The target is precorrin-2 dehydrogenase from Gammaproteobacteria.

Target sequence: MTALYPLALKLTHKKVLIVGAGKVALRKLTGLLDTGAEITVVSPEILPEIQKITQIKIIERPFESEDVKGFHIIYAATNQPAVNDSVAQNIEDWQWFDDTANPQTSSFYTPAVVRVDGLVVAISTENKDPVRAKSVKQKLTDFLLGSIKS

Starting nanobody, numbered sequentially along the chain like the target: EVQLVESGGGLVQPGGSLRLSCAASGRTSIIYLMAWFRQAPGQEREFVAGIFARGGTTLYADSVRGRFTNSRDNSKNTLYLQMNSLRAEDTAVYYCAALPVSPDFTLDSDGLYLYWGQGTLVTVSS

Folding the sequences together gives this model.
């Protein structure tokens, strides 16, 4: 696997599709809510925590192949591999795609990210050790929160 | 360090309206998410409404959706909760809370919030 290139993207007015509305989808959605992205979630079942969020478009039905059209970024975030594979089969080359359950089909990954003390902190093991990335994120978060309390 | 002060609580009849305010002071630029929670006697504190400091995305508990509107005036660092169509079950002490770090996936847990106001009592009674 070649090296990953880290970026900070301006997502204002960019269209983001999230296929799925469980815990994986919620984690992706939460990271996008303050970016100005135009977010659409499509799933037959919508987690109550997602229902609480305004200013996103929710389509409460199964994914359809036409749903990917016009989106800049697409997440396959269901617990059903067949649905995730269907999303992957309909992606065009110019669209950025992430399937956390099948990283070999992804064209980008989201690192462990926290926003604290005016910083955006992103930690990546290039998908080699996600447990370590999560652990380091927690330690850095605790350290930075400690500095704003003192 | 952030200080939060709620105001606007009081006695109101069922079906009435009330507007709560939360003035934030201190290092307010570190605030990522602000929220209202409420606690009735003998009950656990529950999430009411939230708003992101940037972008203005809002969240509502099912019990208040359509009746309450959360908003923020960034120039005054003030969070508002407009409460309409009030019911007896809305009676509670209302707390303003602030989160200085991005949450992972749980947005409505009171354990995430570091800064809290003292609370303002809302009583809905005929």
């Amino acid at each position: 696997m070649t090296a990953l290139y880290p970026l900070a993207l301006k997502l204002t007015h960019k269209k983001v599709l999230i296929v799925g509305a469980g815990k994986v989808a919620l984690r992706k959605l939460t990271g996008l809510l303050d970016t100005g992205a135009e977010i659409t979630v499509v799933s037959p079942e919508i987690l109550p925590e997602i229902q609480k969020i305004t200013q996103i478009k929710i389509i409460e039905r199964p994914f359809e192949s036409e749903d990917v059209k016009g989106f800049h970024i697409i997440y396959a975030a269901t617990n059903q591999p067949a649905v995730n594979d269907s999303v992957a089969q309909n992606i065009e080359d110019w669209q950025w795609f992430d399937d956390t359950a099948n990283p070999q089909t992804s064209s980008f990954y989201t690192p462990a990210v926290v926003r604290v003390d005016g910083l955006v902190v992103a930690i990546s093991t290039e998908n080699k050790d996600p447990v370590r990335a999560k652990s380091v994120k927690q330690k850095l978060t605790d350290f930075l929160l400690g500095s704003i309390k003192s | 360090e952030v200080q939060l002060v709620e105001s606007g609580g009081g006695l109101v009849q069922p079906g009435g309206s009330l507007r709560l305010s939360c003035a934030a002071s201190g290092r307010t630029s570190i605030i990522y998410l602000m929220a209202w929670f409420r606690q009735a006697p003998g009950q656990e504190r529950e999430f009411v409404a939230g708003i992101f400091a940037r972008g203005g995305t809002t969240l509502y508990a099912d019990s208040v959706r359509g009746r309450f509107t959360n908003s923020r005036d960034n120039s005054k660092n003030t969070l508002y909760l407009q409460m309409n169509s009030l019911r007896a079950e809305d009676t509670a002490v209302y707390y303003c809370a602030a989160l200085p770090v991005s949450p992972d996936f749980t947005l409505d847990s009171d354990g995430l919030y570091l800064y809290w106001g003292q609370g303002t009592l809302v009583t809905v009674s005929s």

The structures and binding effects described here were inferred by computation, and none was observed experimentally.

## Round 1: G55→S and T106→Y

Together, G55→S in CDR2 and T106→Y in CDR3 were predicted to be beneficial. Neither original residue had a steady contact with the target. S55 hydrogen-bonded to the backbone of target L33 and, through both backbone and hydroxyl, to target D34, while Y106 only grazed target K23 and E49. A small hydroxyl suits an acidic neighbour, although the serine's contribution was not isolated. This design became the parent.

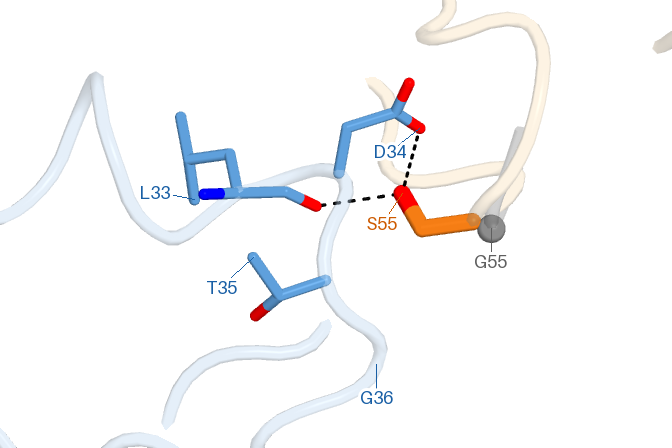
G55→S near target L33 and D34, with the old side chain gray, the new one orange and target residues blue. Throughout, dashed lines are the polar contacts of just the one model drawn; the description keeps to bonds found in a majority of the models.

## Round 2: F52→Y, T57→V and F105→G

The combination of F52→Y and T57→V in CDR2 with F105→G in CDR3 was predicted to be beneficial. Y52 kept the ring's contacts with target L33 and D34, and its hydroxyl reached the backbone of target T30. V57 exchanged a hydrogen bond to target L33 for nonpolar contact with it. Position 105 gave up its ring against target L26 and R27 but gained a backbone hydrogen bond to target T30, perhaps because glycine let the loop settle closer. Binder D108 now lay near the similarly charged target E49. All three mutations were carried forward.

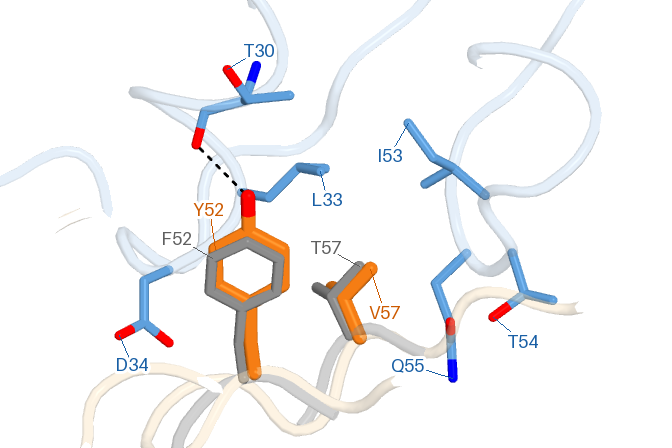
F52→Y and T57→V with target T30, L33 and D34.

## Round 3: I30→V and Y106→R

Pairing I30→V in CDR1 with Y106→R gave a deleterious prediction. V30 still touched target D117 and added target I148. Y106 had by now settled against target L26 and E49; arginine formed a salt bridge with E49 but left L26. Binder R54 gained a salt bridge to target D34, yet hydrogen bonds to D34 from binder R54 and S55 disappeared, as did one from binder Y32 to the backbone of target G118. The new charge pairs apparently did not repay the losses, and the parent stayed.

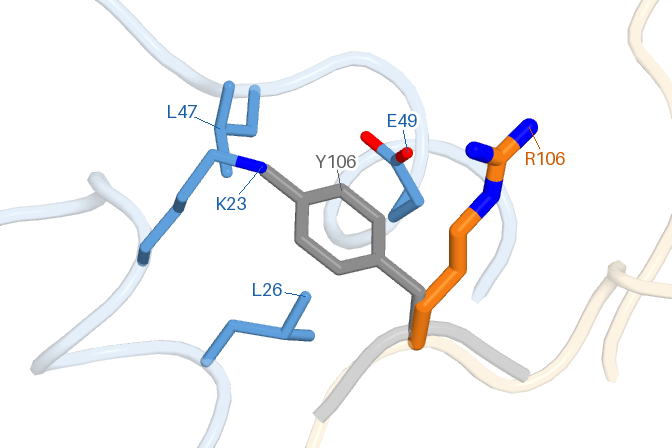
Y106→R with target L26 and E49.

## Round 4: I30→N and Y106→H

I30→N with Y106→H was predicted to be neutral. N30 stayed against target D117 and added a hydrogen bond to the backbone of target G118, while the smaller histidine ring only brushed target L26 and E49. Either both positions tolerated the change or a gain offset a loss. Neither mutation was kept.

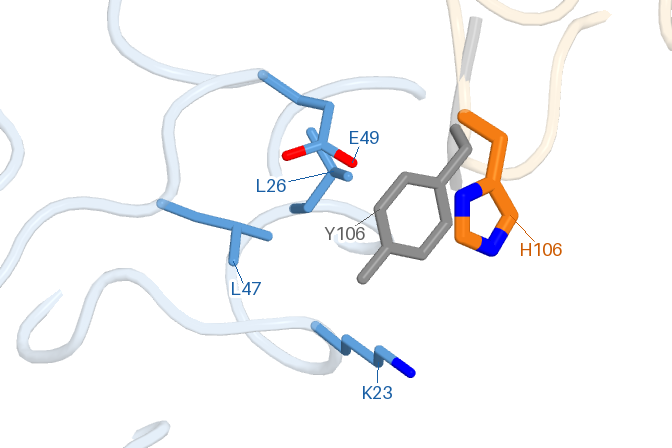
Y106→H with target L26 and E49.

## Round 5: T58→I and G105→Y

A strongly deleterious effect was predicted for T58→I in CDR2 with G105→Y. Isoleucine preserved the backbone hydrogen bonds to target T54 and Q55 but lacked the hydroxyl that had also bonded to both. Y105 put a ring back against target L26 and R27, at the expense of the backbone bond to target T30. Binder Y52 also lost its bond to T30, and binder Y106 left target L26 and E49, suggesting that bulk at 105 displaced its neighbours. Both mutations were dropped.

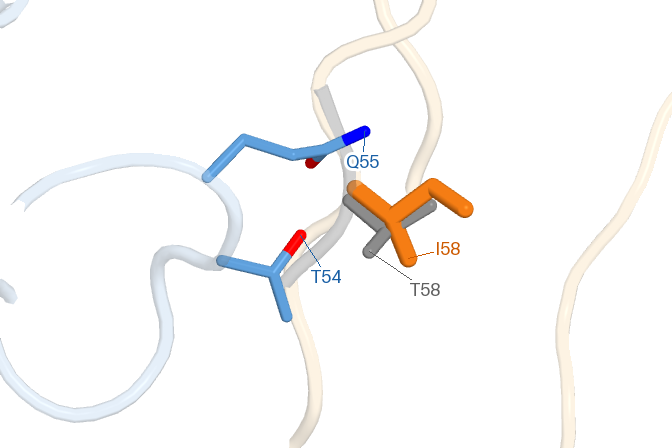
T58→I with target T54 and Q55.

## Round 6: V101→L and S102→D

In CDR3, V101→L and S102→D were jointly predicted to be strongly deleterious. In the parent, V101 sat against target V116, T141 and L145, and S102 held the backbone of target R115 through both its own backbone and its hydroxyl. The variant could not be placed reliably, so its contacts offered no explanation. The parent was retained.

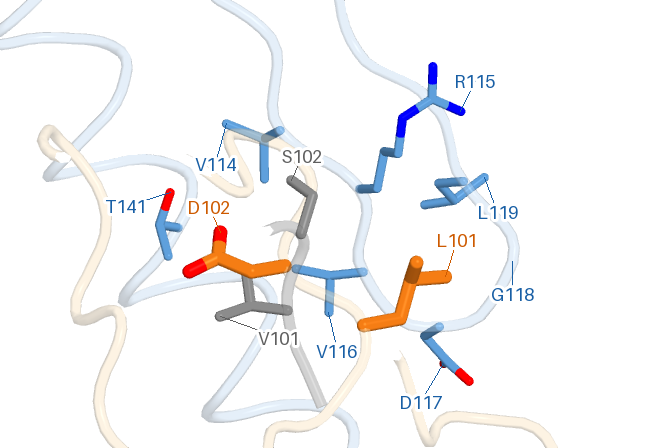
S102→D and V101→L, laid onto the parent's pose, with target R115, V116 and T141.

## Round 7: S102→A, G105→D and L114→F

Three CDR3 mutations, S102→A, G105→D and L114→F, were predicted to be strongly deleterious as a set. A102 kept the backbone pairing with target R115 but lost the hydroxyl's bond. D105 touched target R27 without forming a salt bridge, and F114 met target L145 where leucine had met target K149. Target T30 lost its contacts with binder positions 52, 105 and 107, again consistent with a side chain at 105 unsettling this region. None was kept.

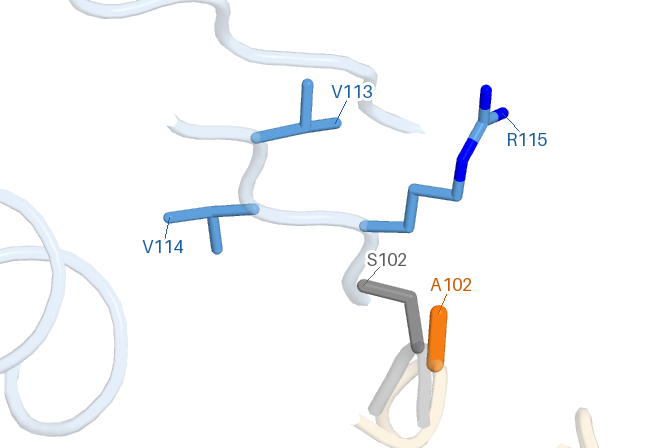
S102→A with target V113, V114 and R115.

## Round 8: Y32→R, Y106→F and D108→E

The prediction for Y32→R in CDR1, with Y106→F and D108→E in CDR3, was strongly deleterious. R32 lost the tyrosine's bond to the backbone of target G118 and put a positive charge beside target R115, a likely repulsion. F106 kept target E49 but left target L26, while E108 preserved the salt bridge to target K52. Binder Y52, V57 and L107 also lost contacts around target T30 and L33. The parent remained in place.

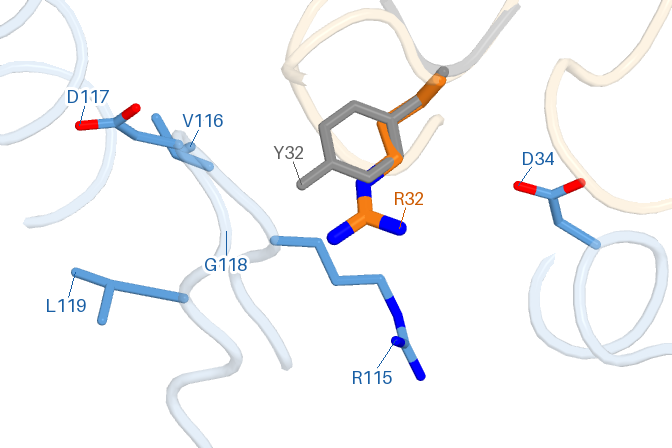
Y32→R with target D34, R115 and G118.

## Round 9: T58→G and V101→A

Shortening two side chains through T58→G and V101→A was predicted to be strongly deleterious. G58 still paired with the backbone of target T54, but the hydroxyl's bonds and the link to target Q55 were gone. A101 scarcely reached the patch around target V116 and L145 that valine had covered. Either loss could have mattered, and both mutations were discarded.

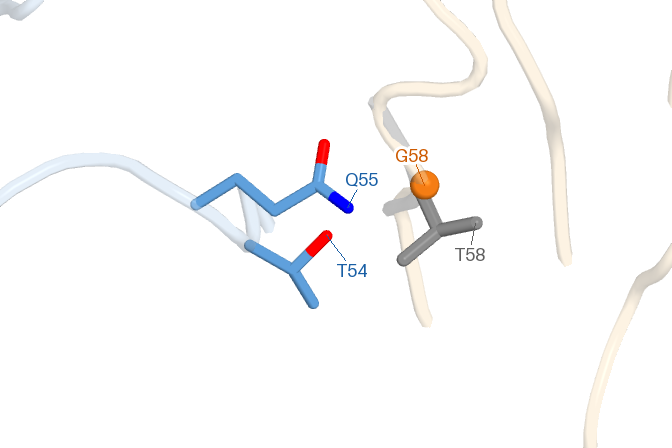
T58→G with target T54 and Q55.

## Round 10: I30→L and S55→K

The joint effect of I30→L and S55→K was predicted to be neutral. L30 added target I148 to its contact with target D117. K55 gave up the serine's hydrogen bonds and lay along target D34, T35 and G36 without a salt bridge. The serine's bonds therefore seemed replaceable, at least in this pairing. The parent was unchanged.

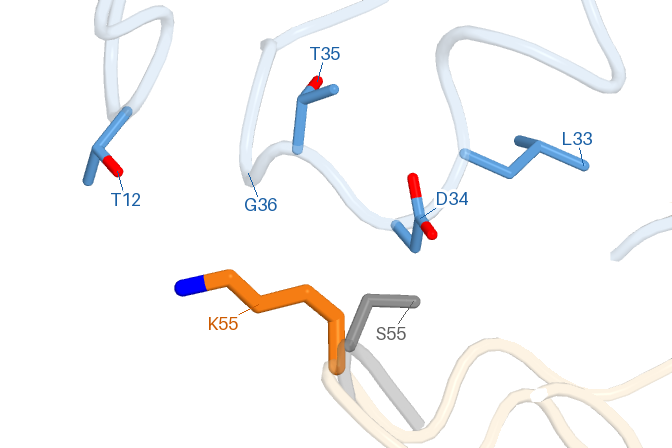
S55→K with target D34, T35 and G36.

## Round 11: L59→Y, P100→A and L107→K

L59→Y in CDR2, combined with P100→A and L107→K in CDR3, was predicted to be strongly deleterious. In the parent, L59 rested against target K52 and I53, P100 against target I148, and L107 against target T30. Disturbing several nonpolar contacts at once may have been too much, but no dependable binding arrangement emerged to show which mattered. None was carried forward.

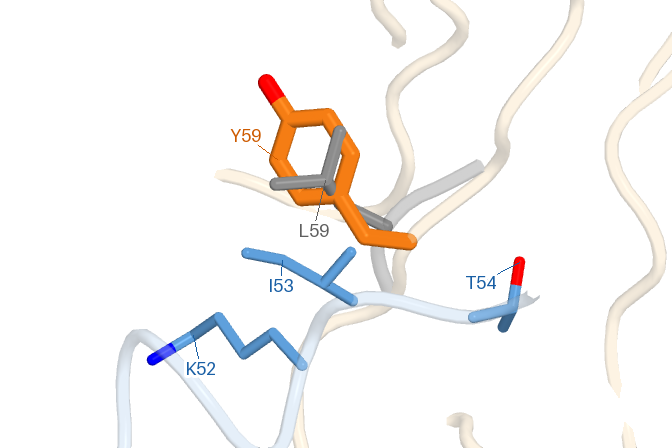
L59→Y, laid onto the parent's pose, with target K52, I53 and T54.

## Round 12: P103→R and Y106→W

For P103→R and Y106→W in CDR3, the predicted effect was strongly deleterious. Proline had only skimmed target T30, and arginine added just faint contact with target Q138 and L145. W106 extended beyond target L26 and E49 to target K52 and I53, but binder Y32, Y52 and S55 all lost hydrogen bonds. The larger ring or the loss of proline's rigidity may have shifted the fit. The parent stayed.

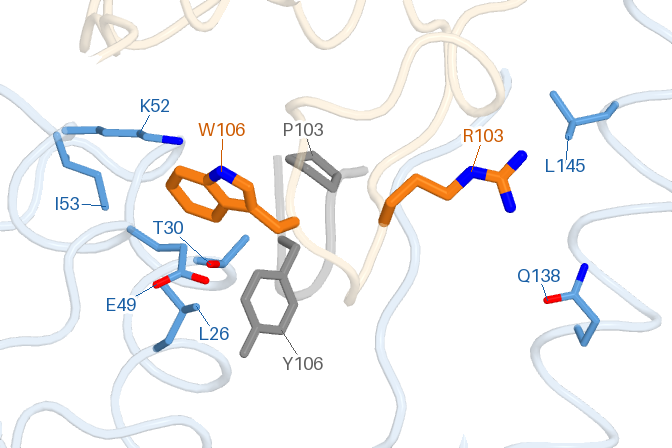
Y106→W and P103→R with target L26, T30, E49, K52 and I53.

## Round 13: Y52→R, V101→I and L114→W

Introducing Y52→R, V101→I and L114→W together was predicted to be strongly deleterious. These replaced the ring against target L33 and D34, enlarged the residue facing target V116 and L145, and put a bulky ring where leucine had touched target K149. The modelled placement was too uncertain to identify a cause, and the set was dropped.

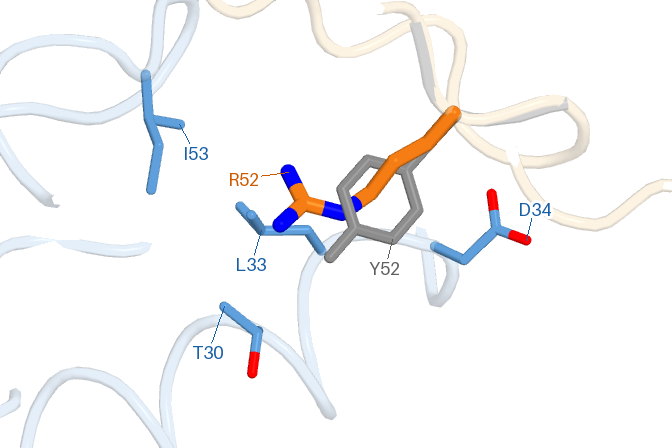
Y52→R, laid onto the parent's pose, with target T30, L33 and D34.

## Round 14: T58→N and S102→V

T58→N alongside S102→V was predicted to be deleterious. Although polar, N58 kept only the backbone hydrogen bonds to target T54 and Q55. V102 still touched target R115 but no longer hydrogen-bonded to it. Both sites seemed to favor a short, well-placed hydroxyl, though their effects were not separated. Neither mutation was retained.

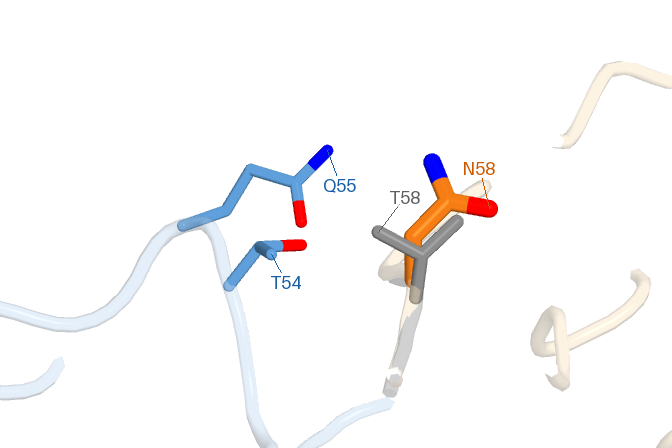
T58→N with target T54 and Q55.

## Round 15: S55→A and P100→K

The pair S55→A and P100→K drew a strongly deleterious prediction. A55 kept its backbone bond to target D34 but lost the hydroxyl's bonds. K100 loosened the contact with target I148 and brought a positive charge toward target R115. Since the serine had been replaceable in round 10, the loss of proline was the likelier cause, though this was not tested alone. The parent was kept.

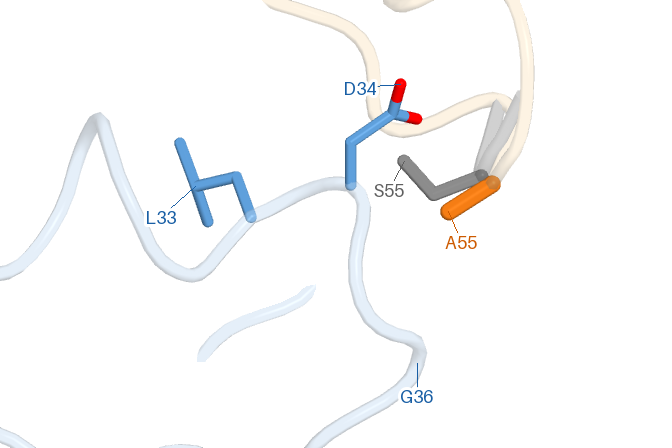
S55→A with target L33, D34 and G36.

## Round 16: D108→S

On its own, D108→S in CDR3 was predicted to be beneficial. Aspartate had formed a salt bridge with target K52 while sitting close to the negative target E49. Serine gave up the bridge, stayed against K52, and hydrogen-bonded to E49 through both backbone and hydroxyl. The backbone of binder L107 also bonded to E49, while binder G105 lost its bond to target T30. Turning a repulsive neighbour into a hydrogen-bond partner appeared to be worth more than the salt bridge. This design became the parent.

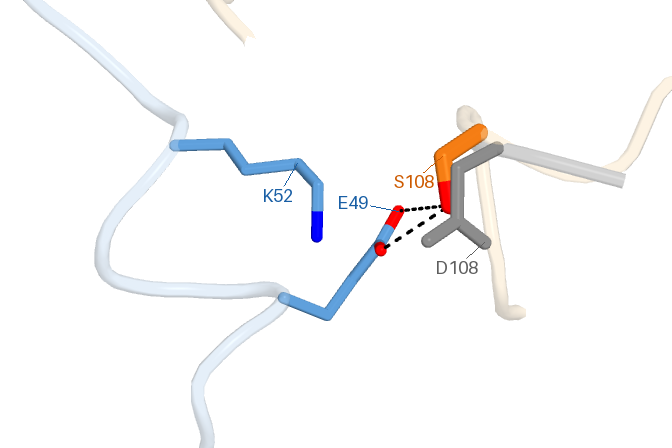
D108→S with target E49 and K52.

## Round 17: Y52→V, L59→I and P103→S

Taken together, Y52→V, L59→I and P103→S were predicted to be deleterious. V52 still touched target L33 and D34 but could not bond to the backbone of target T30. I59 kept leucine's contacts with target K52 and I53, and S103, like proline, only grazed target T30. Binder Y32 left target R115, and binder S55 lost its backbone bond to target D34. Removing the tyrosine was the clearest direct loss, but was not isolated. None of these mutations was kept.

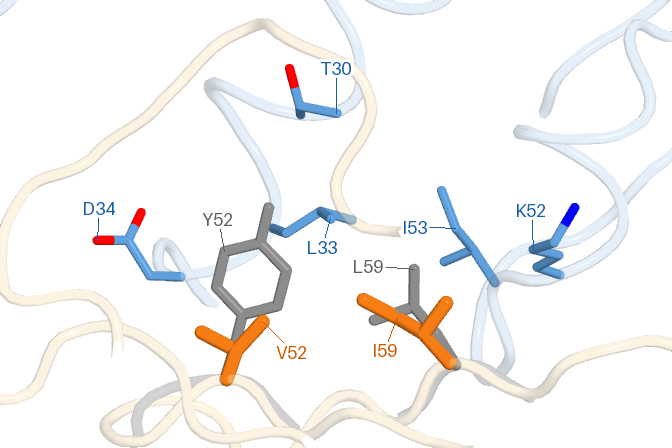
Y52→V and L59→I with target T30, L33, D34, K52 and I53.

## What the target wants from a binder

The best design came from round 16 and carried F52→Y, G55→S, T57→V, F105→G, T106→Y and D108→S. Its interface was modelled with confidence, and its predicted binding was far better than that of the starting nanobody.

Final sequence: EVQLVESGGGLVQPGGSLRLSCAASGRTSIIYLMAWFRQAPGQEREFVAGIYARSGVTLYADSVRGRFTNSRDNSKNTLYLQMNSLRAEDTAVYYCAALPVSPDGYLSSDGLYLYWGQGTLVTVSS

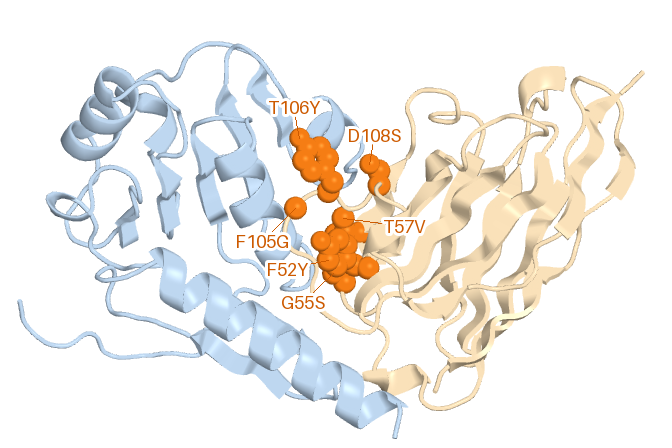
The final complex, with the target pale blue, the binder pale orange and the side chains that differ from the start as orange spheres.

The predictions favor a binder that hydrogen-bonds to the target's exposed backbone and supports those bonds with modest nonpolar contacts. In CDR2, that means tyrosine at 52 reaching target T30, valine at 57 against target L33, threonine at 58 along target T54 and Q55, and leucine at 59 against target K52 and I53. Serine at 55 suits target D34, although lysine appeared tolerable.

In CDR3, they favor proline at 100, valine at 101 against target V116 and L145, serine at 102 along target R115, glycine at 105, tyrosine at 106 near target L26, and an uncharged hydrogen-bond donor at 108 facing target E49. Binder position 30 seemed permissive. The salt bridges from binder R27 to target D117 and binder D104 to target K137, like the backbone pairing of binder Y60 with target K52, were present at start and finish but never tested by mutation.

The predictions argue against removing the hydroxyls at binder positions 52, 58 and 102, resizing 101, restoring a side chain at 105, or adding positive charge near target R115 or negative charge near target E49. Only D108→S was tested alone, so the other preferences are inferences from mutations made in combination.